Researcher: A glutamate sits among leucines and isoleucines on one strand of this target, the N-terminal domain of an ATP synthase F1 delta/epsilon subunit from a Bacteroidales bacterium.

The target sequence is: MSIYVELINPTKIIYKGEVDTIWLPGIVSPFQVLPNHAPLLSVLDKGTIKIKINDQFKNFDIDGGIVEVKNNKLRVLID

The starting antibody Fv is: VH: EVQLEESGGGLVTPGGSLRLSCAASGYSFEYQLMSWVRQTPEKRLEWVAFIISEDLFNSYPDTVKGRFTISRDDAKNTLYLQMSSLQSEDTAMYYCTRGYNLRIDYWGRGTTLTVSS VL: QAVVTQESALTTSPGETVTLTCRSSTGAVTKRHSPNWVQEKPDHLFTGLIGAKNKRFAGVPVRFSGSLIGGKAALTITGAQTEDEAIYFCALWINNLWVFGGGTKLTVL

Co-folded model of the target and the binder:
Amino acid sequence: MSIYVELINPTKIIYKGEVDTIWLPGIVSPFQVLPNHAPLLSVLDKGTIKIKINDQFKNFDIDGGIVEVKNNKLRVLID
Amino acid sequence: EVQLEESGGGLVTPGGSLRLSCAASGYSFEYQLMSWVRQTPEKRLEWVAFIISEDLFNSYPDTVKGRFTISRDDAKNTLYLQMSSLQSEDTAMYYCTRGYNLRIDYWGRGTTLTVSS
Amino acid sequence: QAVVTQESALTTSPGETVTLTCRSSTGAVTKRHSPNWVQEKPDHLFTGLIGAKNKRFAGVPVRFSGSLIGGKAALTITGAQTEDEAIYFCALWINNLWVFGGGTKLTVL
Repeated sequence: MSIYVELINPTKIIYKGEVDTIWLPGIVSPFQVLPNHAPLLSVLDKGTIKIKINDQFKNFDIDGGIVEVKNNKLRVLID
Repeated sequence: EVQLEESGGGLVTPGGSLRLSCAASGYSFEYQLMSWVRQTPEKRLEWVAFIISEDLFNSYPDTVKGRFTISRDDAKNTLYLQMSSLQSEDTAMYYCTRGYNLRIDYWGRGTTLTVSS
Repeated sequence: QAVVTQESALTTSPGETVTLTCRSSTGAVTKRHSPNWVQEKPDHLFTGLIGAKNKRFAGVPVRFSGSLIGGKAALTITGAQTEDEAIYFCALWINNLWVFGGGTKLTVL
């Protein structure tokens, strides 16, 4: 089971693909999104987005943004 | 150079329907947050809808939820507001707004909706 | 139910510094509320000034600045000019909704 993720900044899509899970720097506290997560729209703080793909991890540092998730699709608009 | 032009306003009787359009020009990056904001006759600004993506998330205040639908066609750089079950309280000047993320940067000149018998 | 409150009117003179405030009924205003400031001039001309608390939009004069002061969002005009006479609205992002204040009428005499 996977989540389709897009990480987008003002000029381009910097990452897209299926992932196992993703950790996000929520404005209140960090949180994780697993497959079949309930619909969510949240503000992100400065921090690190972490993606797990099988046994590998990828990190993306951001200055903030917004995340929307619904129906195993997740999109981050990065500041 | 971003320009926003609303259209589709007019006079409607209570219970009627109307569709507003907003054409954007000058810059077209499809991941812009778009909104409809209205100014009432009492000069209050009220947010009525926003949309980030065609297929993921849009939102409405309780006052219009179930009656208004926001949508966008990124290929045409056009934002829509479909309104139904219109009431006198919906009378306002309707503005299209645009910005990246949580920014209300660009405003159109507005289009007038009057709901009256 | 969140209510965003602004001064109804303020008067200043050319060259003076004036600060408009914006507060939320839900508590202190922080960066998570993404304060925005919008100027309305006749006839129904709306112009975004400040977003994300303190980010001045392109083309906005440097005399306009945004900040957080004492749990409120603030718009400061340093060296007010007669053309700054306008209505100023703030907007706060609260519980995934934009909530506008009632607007402040700024008079410059």

Modeller: That is Glu68. Numbering is sequential along each chain; antibody residues are marked heavy or light, and the rest are the target's. All structures and binding effects here are computed, not measured.

Researcher: In CDR-H2, heavy Leu56 touches Glu68, Lys70, Lys73 and Arg75, while heavy Phe57 touches Leu41 and Glu68. What is your verdict on isoleucine and tyrosine in their respective places?

Modeller: Neutral; predicted binding is flat. Isoleucine trades Lys70 and Arg75 for Val69, while tyrosine adds Leu40. The changes may offset each other.

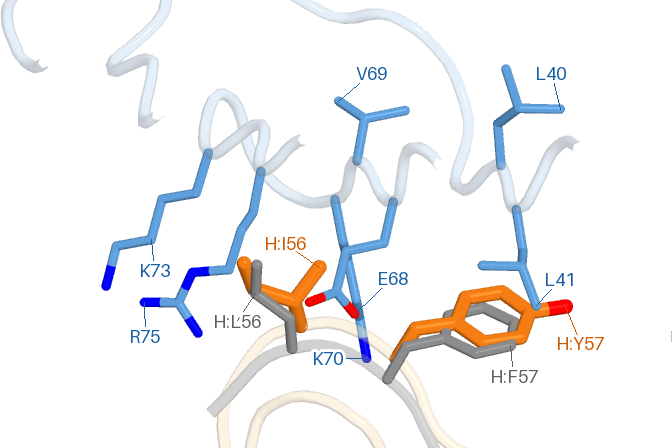
Heavy Ile56 and Tyr57 near Leu41 and Glu68, with old side chains gray, new ones orange and target residues blue. Each close-up shows one of several predicted models, with close polar atoms joined by dashes; only those that persist from model to model count as bonds in the text.

Researcher: Heavy Ser53 hydrogen-bonds to Glu68 and Arg75; light Arg32 touches Ile27. Up, down or flat with threonine in place of the serine and serine in place of the arginine?

Modeller: Flat, by prediction. Threonine keeps only the Arg75 bond, and serine still reaches Ile27, suggesting that contact needs no long side chain.

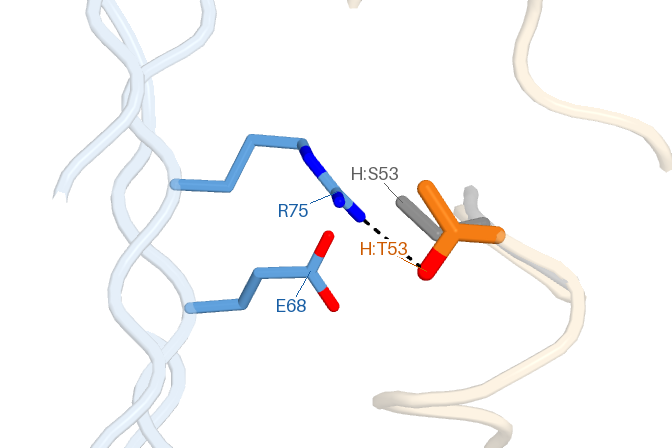
Heavy Thr53 with Glu68 and Arg75.

Researcher: In CDR-H3, heavy Asn101 hydrogen-bonds to Asp79 and the Leu77 backbone. How would you classify arginine in its place?

Modeller: Affinity-reducing in the model. Arginine forms a salt bridge with Asp79, but the Leu77 bond goes, and heavy Tyr100 loses Ile8, Asn9 and Leu77. Disturbing that neighbour probably outweighs the charge pair.

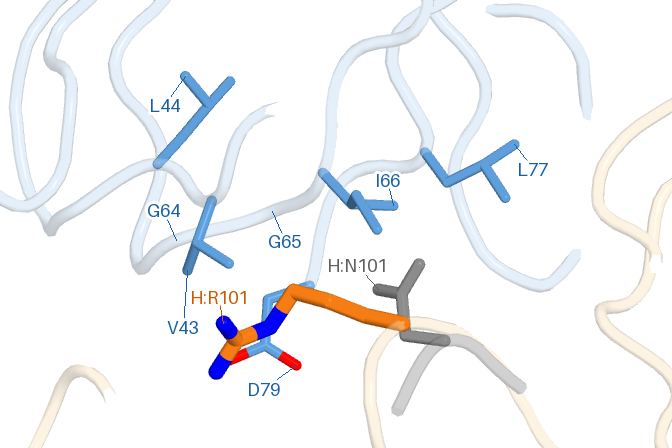
Heavy Arg101 near Gly65, Ile66 and Asp79.

Researcher: Rate tyrosine in place of heavy Ser53, which bonds to Glu68 and Arg75, with histidine in place of heavy Phe57, which lies against Leu41 and Glu68.

Modeller: Null for predicted affinity. Tyrosine rests on Arg75 without either bond, and histidine only grazes Lys70. The contacts don't explain why these losses cost so little.

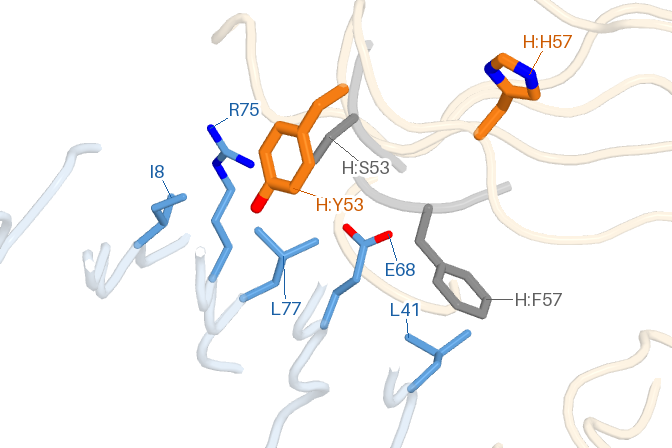
Heavy Tyr53 and His57 with Leu41, Glu68 and Arg75.

Researcher: How does tyrosine in place of heavy Phe57, beside Leu41 and Glu68, compare on its own?

Modeller: It probably matches the working design, still the starting antibody. It adds Leu40 and keeps the backbone bond to Glu68, but its hydroxyl finds no evident partner.

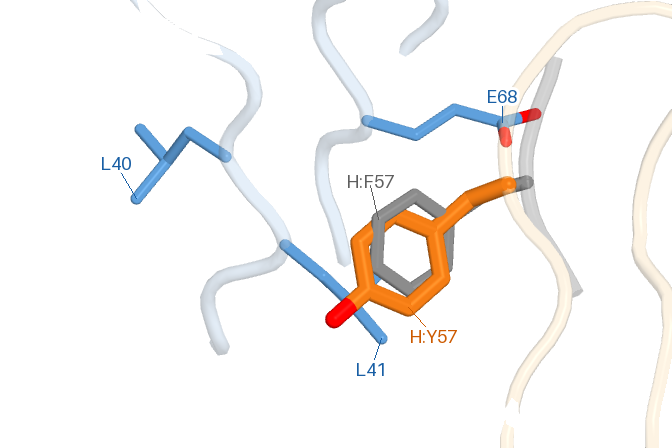
Heavy Tyr57 with Leu40, Leu41 and Glu68.

Researcher: Better or worse with phenylalanine in place of heavy Ser53 and tyrosine in place of heavy Asn101, which bond to Glu68 and Arg75, and to Leu77 and Asp79, respectively?

Modeller: Neither; predicted binding is similar. Phenylalanine covers Ile8, Glu68, Arg75 and Leu77, and tyrosine covers Gly65, Ile66 and Asp79. Added packing may repay the lost hydrogen bonds.

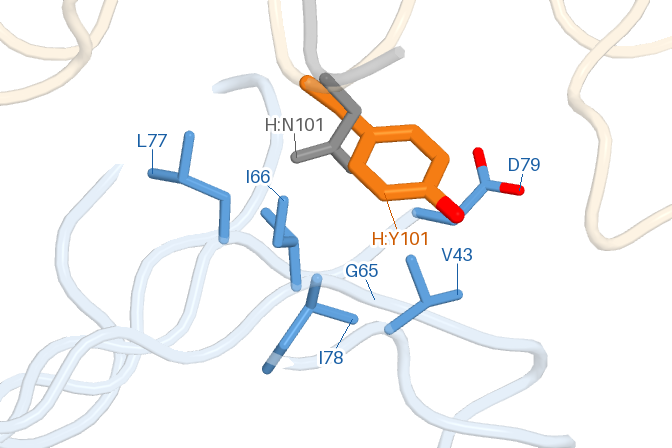
Heavy Tyr101 near Gly65, Ile66 and Asp79.

Researcher: Heavy Leu56 lies among Glu68, Lys70, Lys73 and Arg75, and light Arg32 meets Ile27. Your verdict on glutamine in place of the leucine and glycine in place of the arginine?

Modeller: Favourable; predicted binding rises, and this mutant becomes the working design. Glutamine touches only Glu68, and glycine skims Ile27 and Val43. A neutral polar group may suit that charged patch, but neither swap is isolated, and the thinner contacts don't explain the gain.

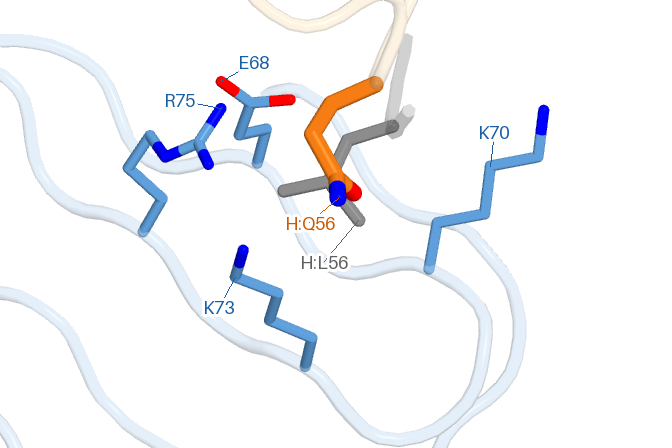
Heavy Gln56 with Glu68, Lys70, Lys73 and Arg75.

Researcher: Heavy Tyr100 covers Asn9, Pro10 and Leu77 and bonds to the Ile8 and Ile78 backbones; heavy Leu102 touches Ile66. Up, down or flat with phenylalanine and arginine in their respective places?

Modeller: Flat in the model. Phenylalanine loses both bonds but keeps much of the packing, so the ring may be what matters. Arginine retains Ile66 and merely takes over heavy Arg103's salt bridge to Asp79.

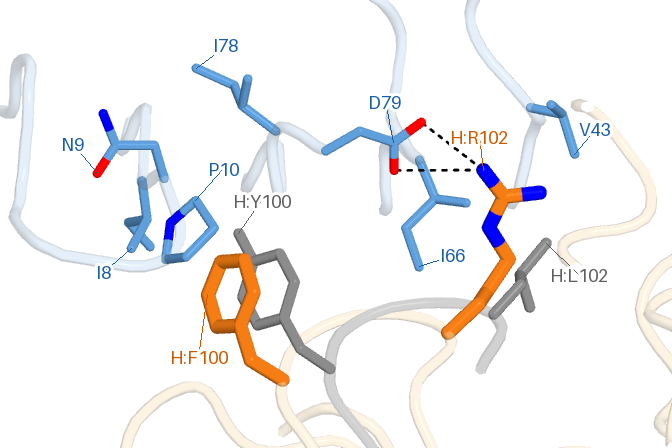
Heavy Phe100 and Arg102 near Pro10, Ile66 and Asp79.

Researcher: Classify glutamate in place of heavy Gln56, which touches Glu68, with asparagine in place of heavy Tyr100, which spans Pro10 and Leu77.

Modeller: Strongly affinity-reducing, by prediction. Asparagine retains only Pro10, and glutamate leaves Glu68. Losing the ring and bringing like charges together could both contribute.

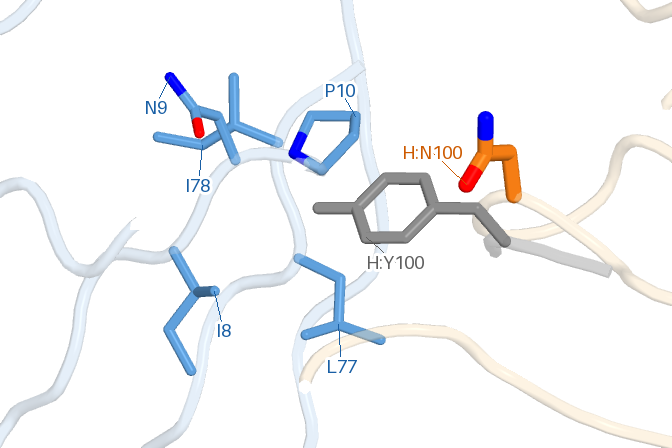
Heavy Asn100 with Ile8, Pro10 and Leu77.

Researcher: Heavy Ser53 now only brushes Arg75, while heavy Phe57 covers Leu40, Leu41 and Glu68. Rate lysine and leucine in their respective places.

Modeller: Null for affinity, the model suggests. Lysine lies along Arg75; leucine gives up Leu40 and Leu41 but reaches Lys70 and bonds to Glu68 through its backbone. Both positions appear tolerant.

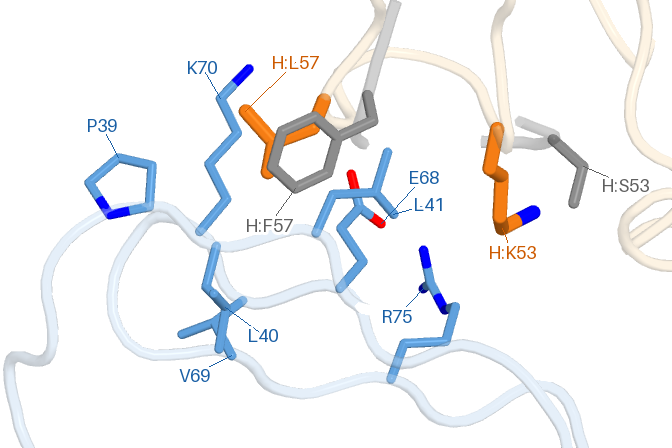
Heavy Lys53 and Leu57 near Glu68, Lys70 and Arg75.

Researcher: Evaluate serine in place of heavy Tyr27, which has no lasting target contact, with arginine in place of light Lys31, which touches Ile27 and pairs with Asp45.

Modeller: It probably matches the working design. Serine stays off the interface, and arginine keeps both contacts, so either positive side chain seems to serve.

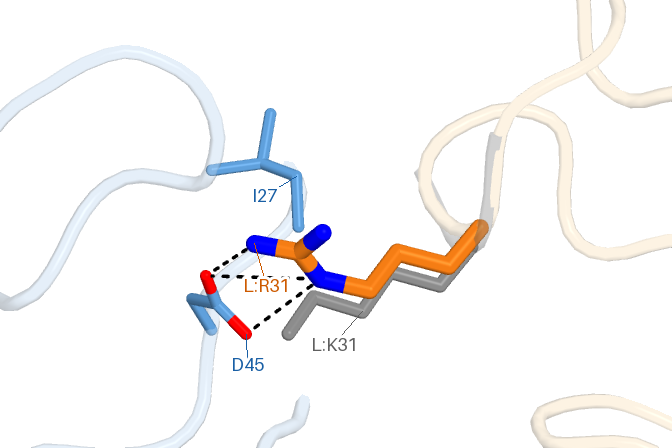
Light Arg31 with Ile27 and Asp45.

Researcher: Light Asn96, in CDR-L3, touches Leu41 and bonds to its backbone. Better or worse with tyrosine there, plus leucine in place of heavy Phe57, beside Leu40, Leu41 and Glu68?

Modeller: Much worse, the model predicts. Tyrosine keeps the Leu41 contacts, but leucine leaves Leu40 and Leu41, and heavy Tyr31 loses Arg75 and Leu77. That leucine is tolerated alongside heavy Lys53, so tyrosine's bulk or the combination may be responsible.

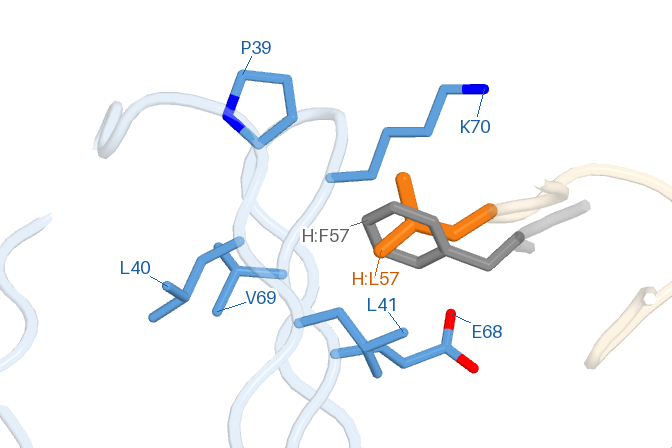
Heavy Leu57 with Leu41, Glu68 and Lys70.

Researcher: Your verdict on glycine alone in place of light Asn96, that partner of Leu41?

Modeller: Unfavourable; predicted binding falls. Glycine makes no lasting contact. Considering the tyrosine mutant too, a modest polar side chain seems to fit best.

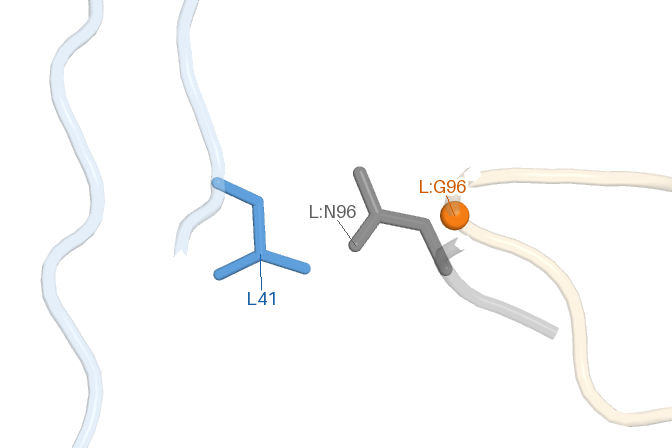
Light Gly96 with Leu41.

Researcher: Heavy Asn101 bonds to Leu77 and Asp79, and both it and heavy Leu102 touch Ile66. Up, down or flat with isoleucine in place of each?

Modeller: Down, by prediction. Packing spreads to Val43, Gly65 and Ile78, but both bonds vanish. The mutant with heavy Tyr101 also loses them and holds level, so two beta-branched residues may simply fit this loop poorly.

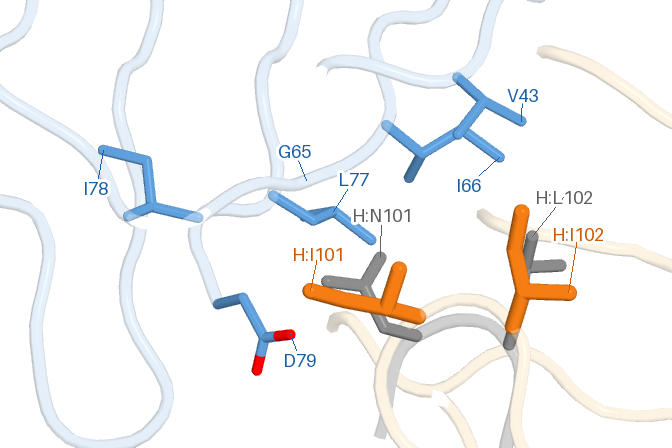
Heavy Ile101 and Ile102 near Val43, Ile66 and Asp79.

Researcher: Classify tryptophan in place of heavy Tyr100, which covers Asn9, Pro10 and Leu77 and bonds to the Ile8 and Ile78 backbones.

Modeller: Affinity-enhancing in the model, and it joins the working design. Tryptophan lies across Ile8, Asn9, Pro10 and Leu77 and keeps the Ile78 bond. Its broader ring probably covers this largely nonpolar patch more fully.

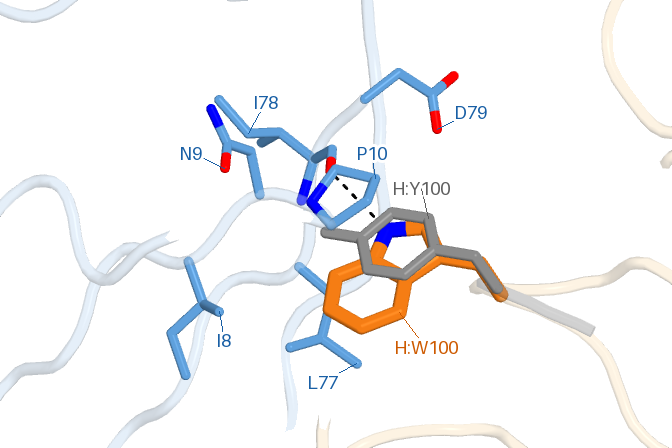
Heavy Trp100 with Ile8, Pro10, Leu77 and Ile78.

Researcher: Heavy Leu33, in CDR-H1, has no persistent target contact, and heavy Ile52 touches Leu41 and Glu68. Rate tyrosine and threonine in their respective places.

Modeller: Positive for predicted affinity; both are carried forward. Tyrosine reaches Ile66, Glu68 and Leu77 and hydrogen-bonds to Glu68. Threonine keeps isoleucine's contacts, and heavy Glu54 gains a salt bridge with Arg75. A ring tipped with a hydroxyl plausibly suits an acid among nonpolar neighbours, though either swap could contribute.

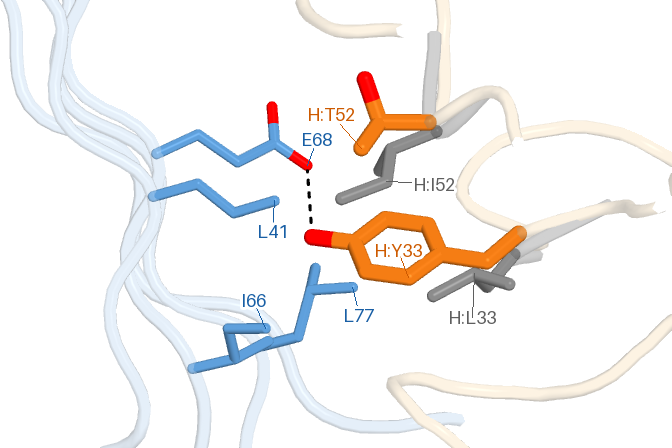
Heavy Tyr33 and Thr52 with Leu41, Ile66, Glu68 and Leu77.

Researcher: Evaluate phenylalanine in place of both heavy Tyr33, which bonds to Glu68, and light Trp93, which grazes Leu41 and Val43.

Modeller: It probably underperforms the working design. Heavy Phe33 keeps the packing but loses the bond, although heavy Thr52 gains one to Glu68. Light Phe93 rests on Leu41. The missing hydroxyl is a plausible cause, but the light swap may share the blame.

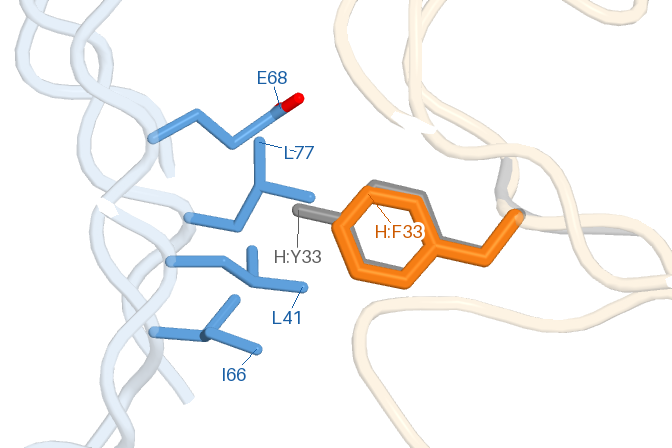
Heavy Phe33 with Ile66, Glu68 and Leu77.

Researcher: Which design is best overall?

Modeller: The one with heavy Tyr33, Thr52, Gln56 and Trp100 and light Gly32. It is predicted to bind far better than the start, with a confidently modelled interface.

Its sequence is: VH: EVQLEESGGGLVTPGGSLRLSCAASGYSFEYQYMSWVRQTPEKRLEWVAFITSEDQFNSYPDTVKGRFTISRDDAKNTLYLQMSSLQSEDTAMYYCTRGWNLRIDYWGRGTTLTVSS VL: QAVVTQESALTTSPGETVTLTCRSSTGAVTKGHSPNWVQEKPDHLFTGLIGAKNKRFAGVPVRFSGSLIGGKAALTITGAQTEDEAIYFCALWINNLWVFGGGTKLTVL

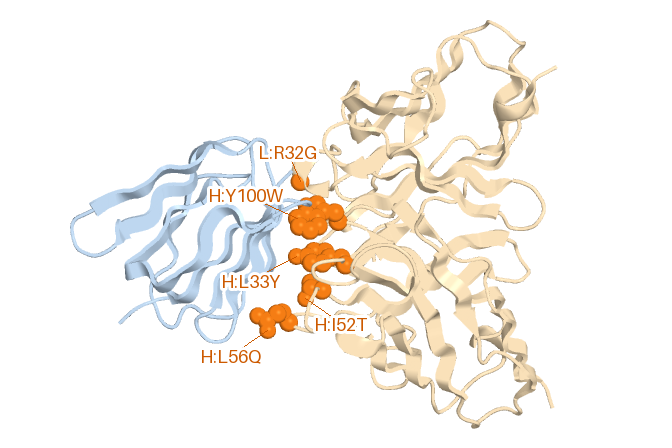
The final complex, target pale blue and binder pale orange, with side chains that differ from the start as orange spheres.

Researcher: What does this target want from a binder?

Modeller: The predictions favour a large aromatic at heavy 100, over Ile8, Pro10 and Leu77, and tyrosine at heavy 33, covering Ile66 and bonding to Glu68. They favour the accompanying neutral polar residues at heavy 52 and 56, with glycine at light 32, though none is tested alone. Heavy 53 and 57 accept varied side chains. Around the rim, the best model pairs heavy Glu54 with Lys73 and Arg75, heavy Arg103 with Asp79, and light Lys31 with Asp45.

They disfavour arginine at heavy 101 and glycine at light 96. On evidence from paired swaps, they also argue against asparagine at heavy 100, glutamate at heavy 56, isoleucines at heavy 101 and 102, tyrosine at light 96, and removing the hydroxyl at heavy 33.